# Side-chain swaps in a minibinder for PtpB

The target is the low molecular weight protein-tyrosine-phosphatase PtpB from Staphylococcaceae.

Target sequence: MKIIFICTGNTCRSPLAESYARTKFDGGEFESRGLMAFSGETSSETIDIIERESLVPPSGPSQLRPEDVADSLLLTMTEEHKMMVIQRYPGADVRMISEFAEGTKKPIADPYGGSAKEYELVYNQLKSYIDKFNL

Starting binder: SKEEIMRRMDILYEEYYFLSKQSDRLYEEKGGMGKENHKEINEKIMSLIMQKVEIMKTLMELRRMQ

Structure prediction before any mutation:
Amino acid sequence: MKIIFICTGNTCRSPLAESYARTKFDGGEFESRGLMAFSGETSSETIDIIERESLVPPSGPSQLRPEDVADSLLLTMTEEHKMMVIQRYPGADVRMISEFAEGTKKPIADPYGGSAKEYELVYNQLKSYIDKFNL
Amino acid sequence: SKEEIMRRMDILYEEYYFLSKQSDRLYEEKGGMGKENHKEINEKIMSLIMQKVEIMKTLMELRRMQ
């Protein structure tokens, strides 16, 4: 089963989730996409965490496309991400990462424009959810 | 024009960020409440979510115009 992590730009939250999951599950089928990955690179703060923690590097920002939806579980950071995916791809298997991990609807805050501390909180939250994955 | 579209997109990203901070505060507040008290705060959160969805839809439309 392929899992695709979804955030807005695919520069902060979802690449970090991809990198951690691929490291924890020995490079399993994990990818990430953005709903609006217009232009950009993985943020320097995300790269700093990936290097510090020796995580598998992410594939770089990429836009979610119709061919990604088939045969994949899409895990979103927020409820609005989930709603956007459902509206565009009504048959998609999409859940919030918190729903999949523990049955809650807690969002993962956007660390963009924040300090290294905000990125650390996001990383720790992502780790706690991904550590609960029963694959 | 492309410049005008980019300026509109910047404004919408700022609004999205502002709404996200408001929703973050509501989720934090909700975590301190008993479940029987969640109806009103869930309605407020849903209202913010719907506003963010509309902003994202507009941003996607503006992106296609570039």
């Amino acid at each position: 089963m392929k899992i695709i992590f979804i955030c807005t730009g695919n520069t902060c939250r979802s690449p970090l989730a991809e990198s951690y999951a691929r490291t924890k599950f020995d490079g399993g089928e994990f990818e990430s996409r953005g709903l609006m990955a217009f232009s950009g690179e993985t943020s320097s703060e995300t790269i700093d965490i990936i290097e510090r923690e020796s995580l598998v590097p992410p594939s770089g920002p990429s836009q979610l496309r119709p061919e990604d939806v088939a045969d994949s579980l899409l895990l979103t950071m927020t409820e609005e991400h989930k709603m956007m995916v459902i509206q565009r791809y009504p048959g998609a298997d999409v859940r919030m990462i918190s729903e999949f991990a523990e049955g809650t609807k807690k969002p993962i805050a956007d660390p963009y424009g924040g300090s290294a501390k905000e990125y650390e909180l996001v990383y720790n939250q992502l780790k706690s959810y991904i550590d609960k994955f029963n694959l | 024009s492309k410049e005008e579209i980019m300026r509109r997109m910047d404004i919408l990203y700022e609004e999205y960020y502002f709404l996200s901070k408001q929703s973050d505060r509501l989720y934090e507040e909700k975590g301190g409440m008993g479940k029987e008290n969640h109806k009103e705060i869930n309605e407020k959160i849903m209202s913010l979510i719907m506003q963010k969805v509309e902003i994202m839809k507009t941003l996607m439309e503006l992106r296609r115009m570039q």

All structures and effects described here come from computer prediction, not from measurement.

## 1. Position 17

Binder Tyr17 only grazes target Tyr112. What does phenylalanine in its place do?

Prediction: The modelled interaction is essentially unchanged, so the starting binder remains the reference, the best design so far. Phenylalanine rests against target Tyr112, suggesting that the lost hydroxyl contributes little.

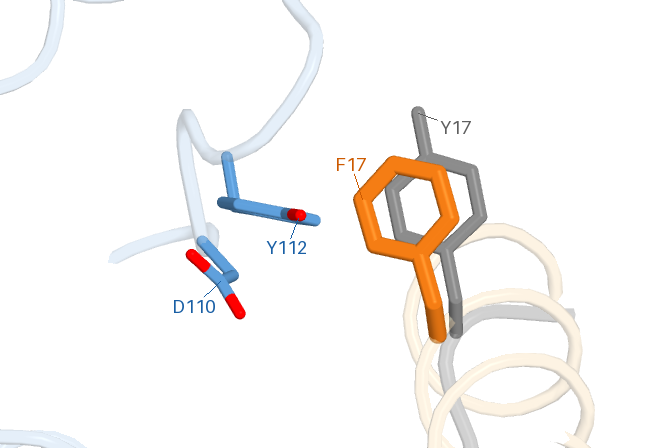
Phenylalanine (orange) in place of binder Tyr17 (gray), with target Asp110 and Tyr112 (blue). In every panel, a dashed line is a polar contact in that particular model; the text follows the consensus of the predictions, so the two can differ.

## 2. Positions 16 and 64

Binder Tyr16 hydrogen-bonds to target Glu80, while binder Arg64 has no steady partner. What follows from threonine in place of Tyr16 and valine in place of Arg64?

Prediction: The effect is strongly negative. The mutant cannot be placed reliably on the target. Losing the tyrosine is a plausible cause, but neither swap is isolated.

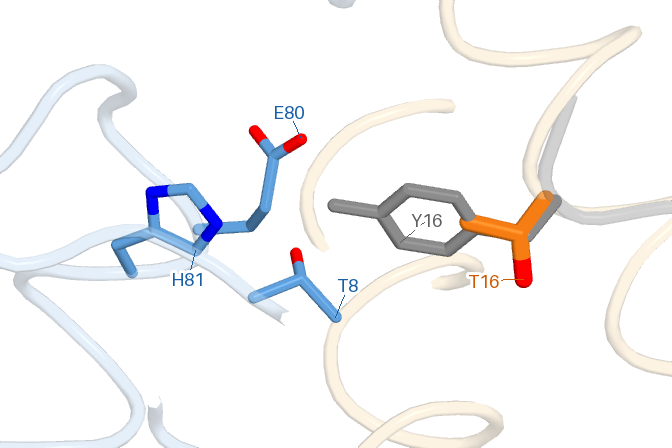
Threonine in place of Tyr16, overlaid on the reference pose beside target Thr8, Glu80 and His81.

## 3. Position 24

Binder Asp24 brushes target Ala109. How does threonine in its place fare?

Prediction: The modelled interaction gets stronger, and this mutant becomes the reference. Threonine touches target Ala109 just as lightly, so the contacts leave the gain unexplained.

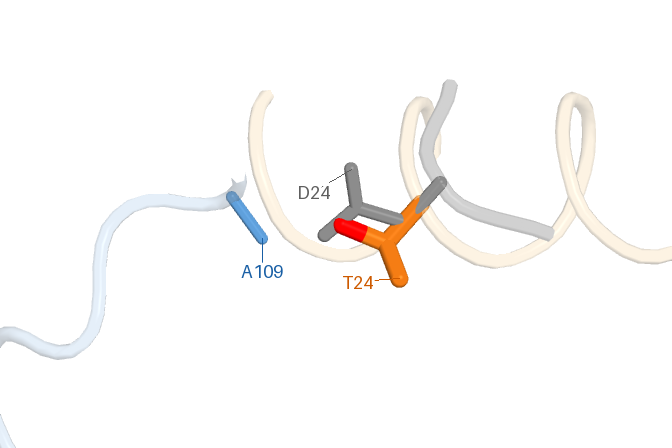
Threonine in place of Asp24, near target Ala109.

## 4. Position 16

Binder Tyr16 now lightly touches target Thr8, Glu80 and His81. What happens with arginine in its place?

Prediction: The modelled interaction gets much weaker, with no dependable pose. A flexible, charged chain is probably a poor substitute for the ring, even near an acidic residue.

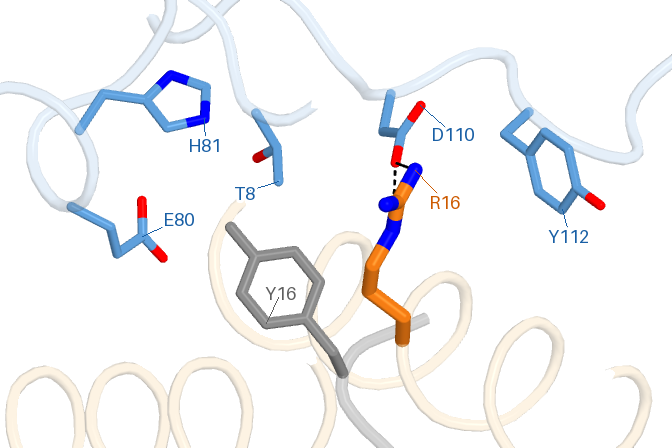
Arginine in place of Tyr16, with target Thr8, Glu80 and His81.

## 5. Positions 27 and 60

Binder Tyr27 rests on target Pro107, and binder Met60 on target Met36. What about valine in place of Tyr27 and tyrosine in place of Met60?

Prediction: The effect is negative. The binder shifts, bringing its Val27 against target Glu79 and its Tyr60 just within reach of target Gln63 and Arg65. Binder Ile49, Met50 and Lys52 lose packing contacts. Either change in size could be responsible.

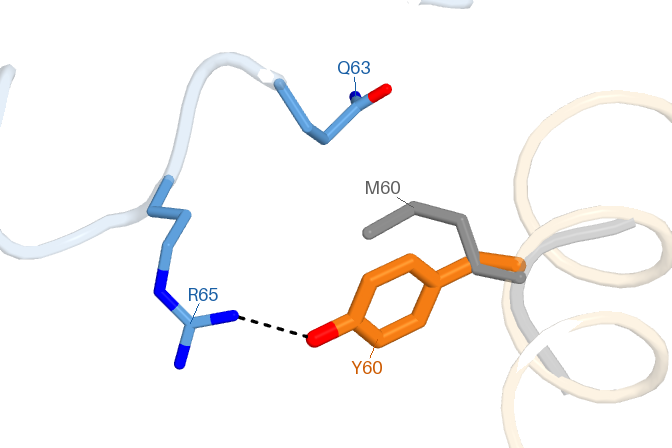
Tyrosine in place of Met60 near target Gln63 and Arg65, with the reference overlaid on the mutant's pose.

## 6. Position 16

What does alanine do in place of binder Tyr16, which skims target Thr8, Glu80 and His81?

Prediction: A large negative effect follows, and the binder's placement becomes uncertain. Since both small and long replacements do badly, the tyrosine's particular shape and chemistry seem to matter.

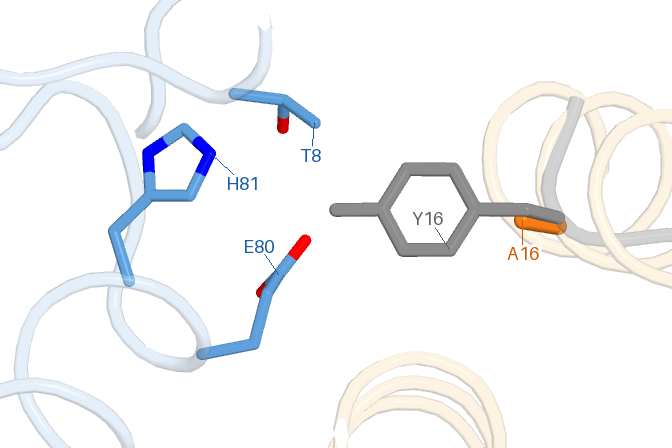
Alanine in place of Tyr16, with target Thr8, Glu80 and His81.

## 7. Position 57

Binder Lys57, on the second helix, lies against target Met84. How does histidine in its place compare?

Prediction: The effect is about neutral, and the reference stands. Histidine keeps that contact and hydrogen-bonds to target Gln87, so a new bond need not bring a net gain.

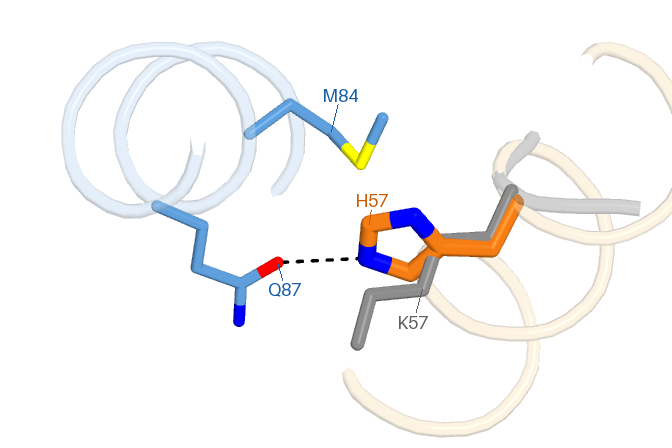
Histidine in place of Lys57, with target Met84 and Gln87.

## 8. Position 52

Binder Lys52 packs against target Glu80 and forms a salt bridge with it. What does arginine in its place do?

Prediction: The modelled interaction gets weaker. Both contacts persist, so they do not explain the loss. Arginine's broader charged end may fit less comfortably.

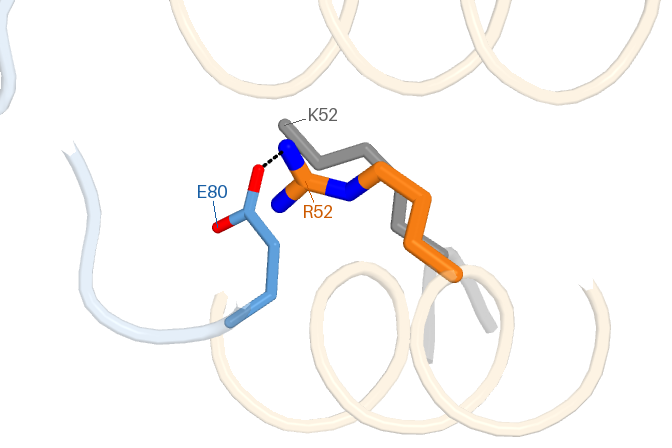
Arginine in place of Lys52, beside target Glu80.

## 9. Position 17

In the reference, binder Tyr17 rests on target Tyr112. What comes of histidine in its place?

Prediction: The effect is positive, and His17 is carried forward. It also packs against target Tyr112. Given that phenylalanine made little difference, a smaller, more polar ring may suit this target loop.

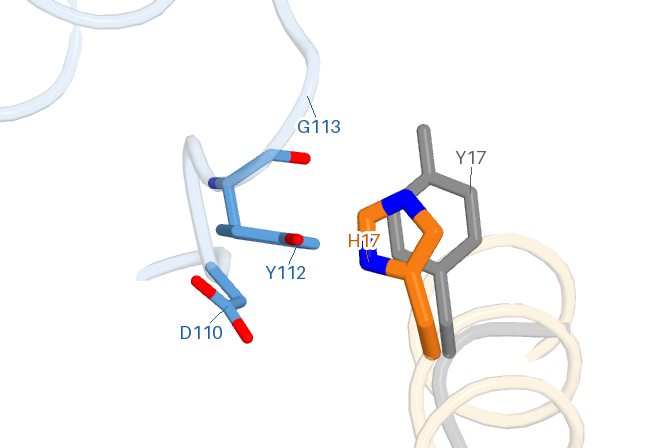
Histidine in place of Tyr17, with target Asp110, Tyr112 and Gly113.

## 10. Position 49

Binder Ile49 sits against Glu79, Glu80 and Met83 on a target helix. What happens with glycine in its place?

Prediction: The modelled interaction weakens sharply. Glycine scarcely reaches target Glu80, and binder Lys57 loses a hydrogen bond to target Gln87. Lost packing is the likely cause, and glycine may also loosen the binder's helix.

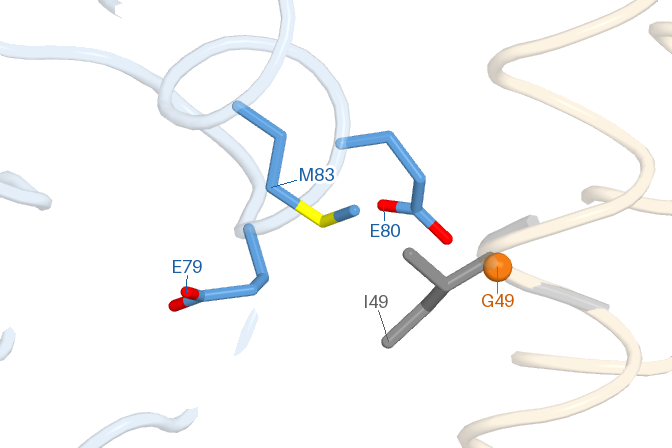
Glycine in place of Ile49, with target Glu79, Glu80 and Met83.

## 11. Position 60

Binder Met60 contacts target Met36. How does leucine in its place fare?

Prediction: A stronger modelled interaction makes this the reference. Leucine reaches both Met36 and Phe38, perhaps fitting that hydrophobic target loop more snugly. Elsewhere, binder Tyr16 gains a hydrogen bond to target Thr8, while binder Lys57 loses its bond to target Gln87.

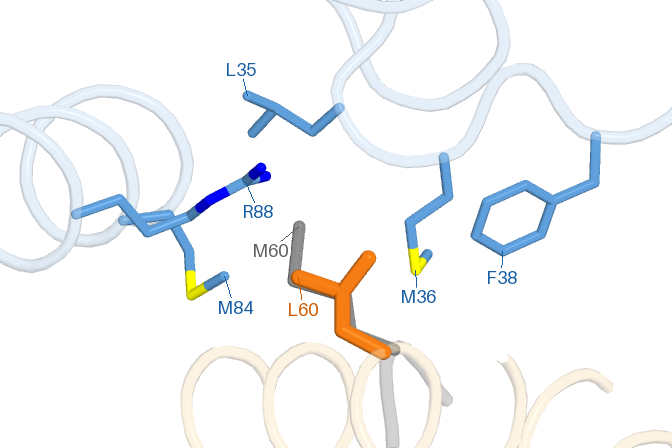
Leucine in place of Met60, with target Met36, Phe38 and Met84.

## 12. Position 53

Binder Val53 nestles against target Glu80 and Met83. What does phenylalanine in its place do?

Prediction: The effect is strongly negative. The binder moves, setting the ring against target Gln87 and Arg88 and giving up contacts with target Thr8, Pro107 and Tyr112. The original site probably lacks room for a ring.

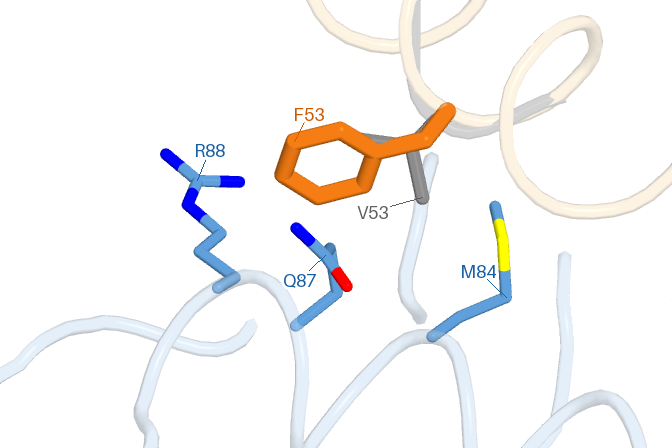
Phenylalanine in place of Val53 near target Met84, Gln87 and Arg88, with the reference overlaid on the mutant's pose.

## 13. Position 49

Binder Ile49 lies against target Glu79 and Glu80. What results from lysine in its place?

Prediction: The modelled interaction gets weaker, although lysine keeps both contacts and adds a salt bridge to target Glu79. Together with the glycine result, this suggests that branched, nonpolar bulk matters more here than charge pairing.

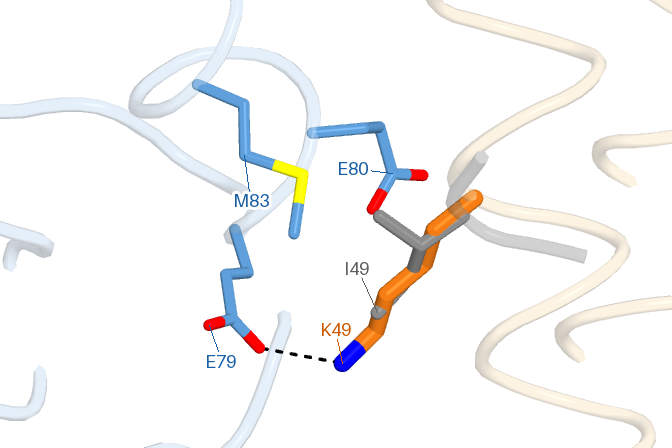
Lysine in place of Ile49, with target Glu79, Glu80 and Met83.

## 14. Position 63

Binder Arg63 leans on target Phe38. How does glutamine in its place compare?

Prediction: Little changes, and the reference keeps arginine. Glutamine rests on the same ring, so the positive charge appears dispensable.

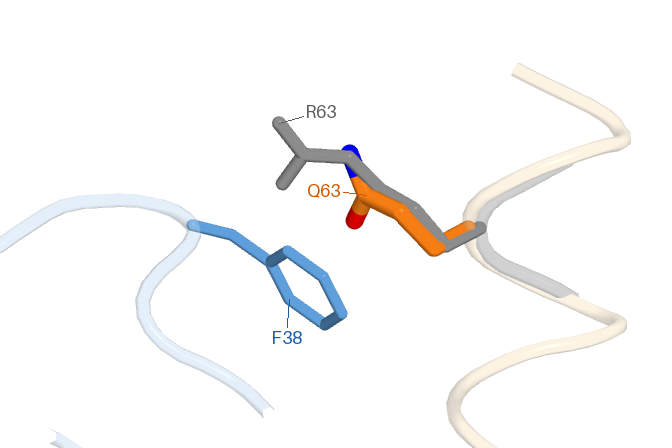
Glutamine in place of Arg63, beside target Phe38.

## 15. Positions 24 and 59

Binder Thr24 grazes target Ala109, and binder Leu59 contacts target Met36. What about aspartate in place of Thr24 and valine in place of Leu59?

Prediction: The effect is positive, and both swaps are kept. The restored aspartate packs against target Ala109 and hydrogen-bonds to the backbone of target Asp110, while valine meets target Met36 and Phe38. Binder Met9, Tyr13 and Tyr16 also gain contacts. Threonine was favored earlier, so context may matter, but neither swap can be credited alone.

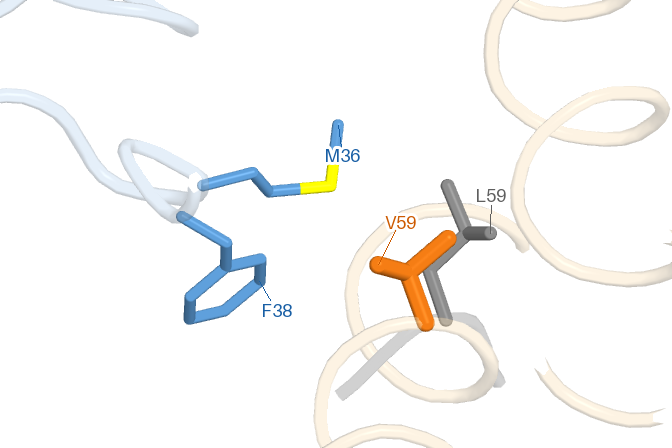
Valine in place of Leu59, with target Met36 and Phe38.

## 16. Positions 27, 53 and 60

Binder Tyr27 contacts target Pro107, binder Val53 meets target Glu80, and binder Leu60 touches target Phe38 and Arg88. What follows from glutamine in place of Tyr27, isoleucine in place of Val53 and arginine in place of Leu60?

Prediction: The modelled interaction gets far weaker, and no trustworthy pose emerges. Lost ring packing, crowding or repulsion from target Arg88 could each contribute.

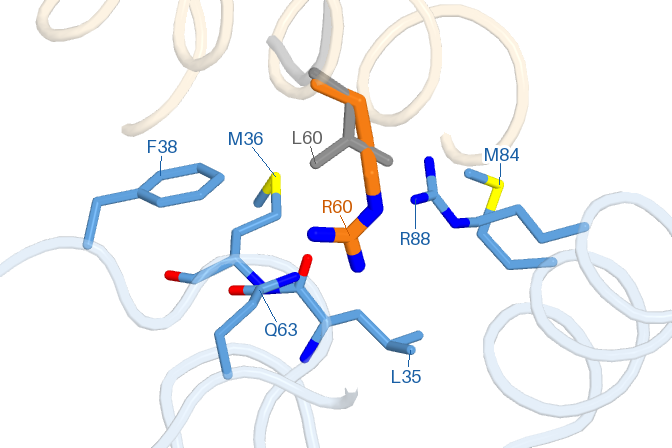
Arginine in place of Leu60, overlaid on the reference pose near target Phe38, Met84 and Arg88.

## 17. Position 60

What does methionine do in place of binder Leu60, which sits against target Phe38 and Arg88?

Prediction: The effect is roughly neutral, so leucine stays. Methionine contacts target Met84 and Arg88. Binder Met6 and Tyr13 gain packing, possibly offsetting the loss of binder Tyr16's hydrogen bond to target Thr8. Leucine's earlier advantage seems to depend on its surroundings.

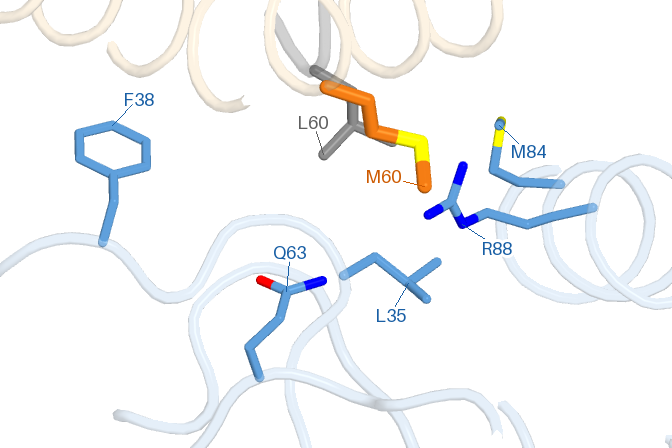
Methionine in place of Leu60, with target Phe38, Met84 and Arg88.

## 18. Position 52

Binder Lys52 still forms its salt bridge with target Glu80. What happens with histidine in its place?

Prediction: The effect is large and negative, leaving the pose unresolved. Shorter and mostly uncharged, histidine probably cannot maintain the bridge. Arginine's milder loss suggests that both charge and shape count.

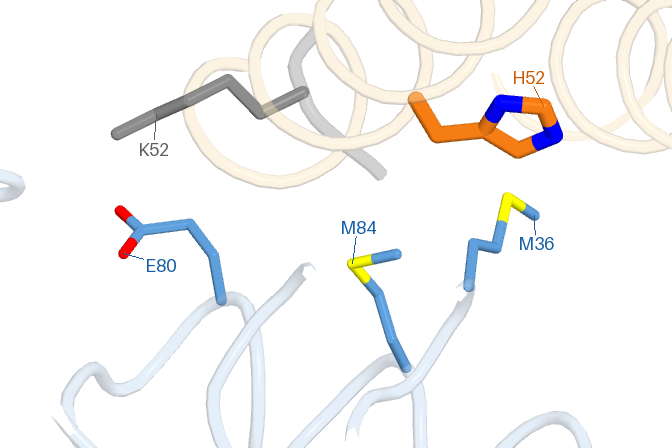
Histidine in place of Lys52, with target Met36, Glu80 and Met84.

## 19. Positions 60, 63 and 64

Binder Leu60 contacts target Phe38 and Arg88, binder Arg63 rests on that same phenylalanine, and binder Arg64 has no lasting contact. What comes of methionine in place of both Leu60 and Arg63, with glutamate in place of Arg64?

Prediction: The modelled interaction gets stronger, and all three swaps are kept. Binder Met60 meets target Met84 and Arg88, binder Met63 meets target Phe38 and Gln63, and binder Glu64 forms a salt bridge with target Arg88. Met60 alone was neutral, so the gain likely involves one or both of the other swaps.

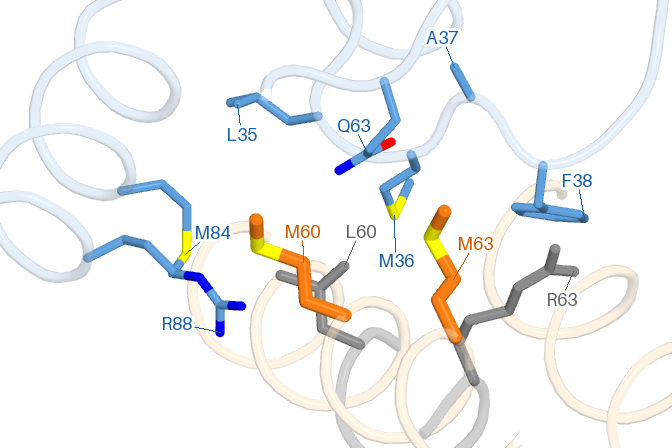
Methionine in place of Leu60 and Arg63, with target Phe38, Gln63, Met84 and Arg88.

## What the predictions favor

Mutant 19 is the best overall, with a far stronger modelled interaction than the starting binder. It differs by His17, Val59, Met63 and Glu64, while positions 24 and 60 have returned to their starting residues.

Final binder: SKEEIMRRMDILYEEYHFLSKQSDRLYEEKGGMGKENHKEINEKIMSLIMQKVEIMKTVMELMEMQ

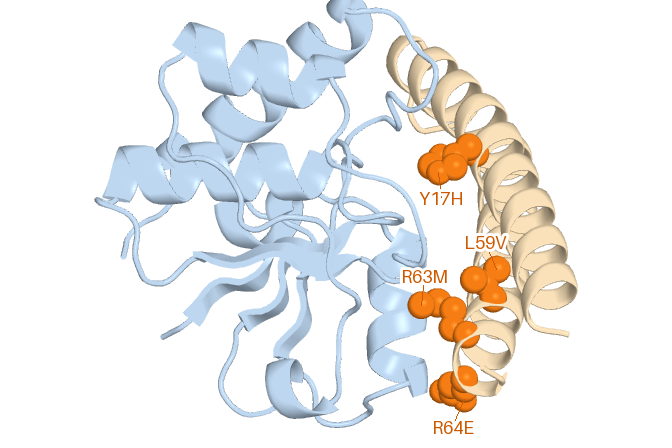
The final complex, with the target pale blue, the binder pale orange and side chains that differ from the start as orange spheres.

On the binder's first helix, the predictions favor tyrosine at 16, beside target Thr8, Met36 and His81, and histidine at 17, which in the final model packs against target Tyr112 and hydrogen-bonds to target Asp110.

On the second helix, they favor isoleucine at 49 and compact valine at 53 against the target helix, with lysine at 52 pairing with target Glu80. Farther along, the favored combination has nonpolar side chains at 59, 60 and 63 covering target Met36, Phe38 and Met84, and glutamate at 64 facing target Arg88, though their separate contributions are uncertain.

The predictions argue against replacing binder Tyr16 or Lys52, putting glycine or lysine at 49, or placing a bulky ring at 53.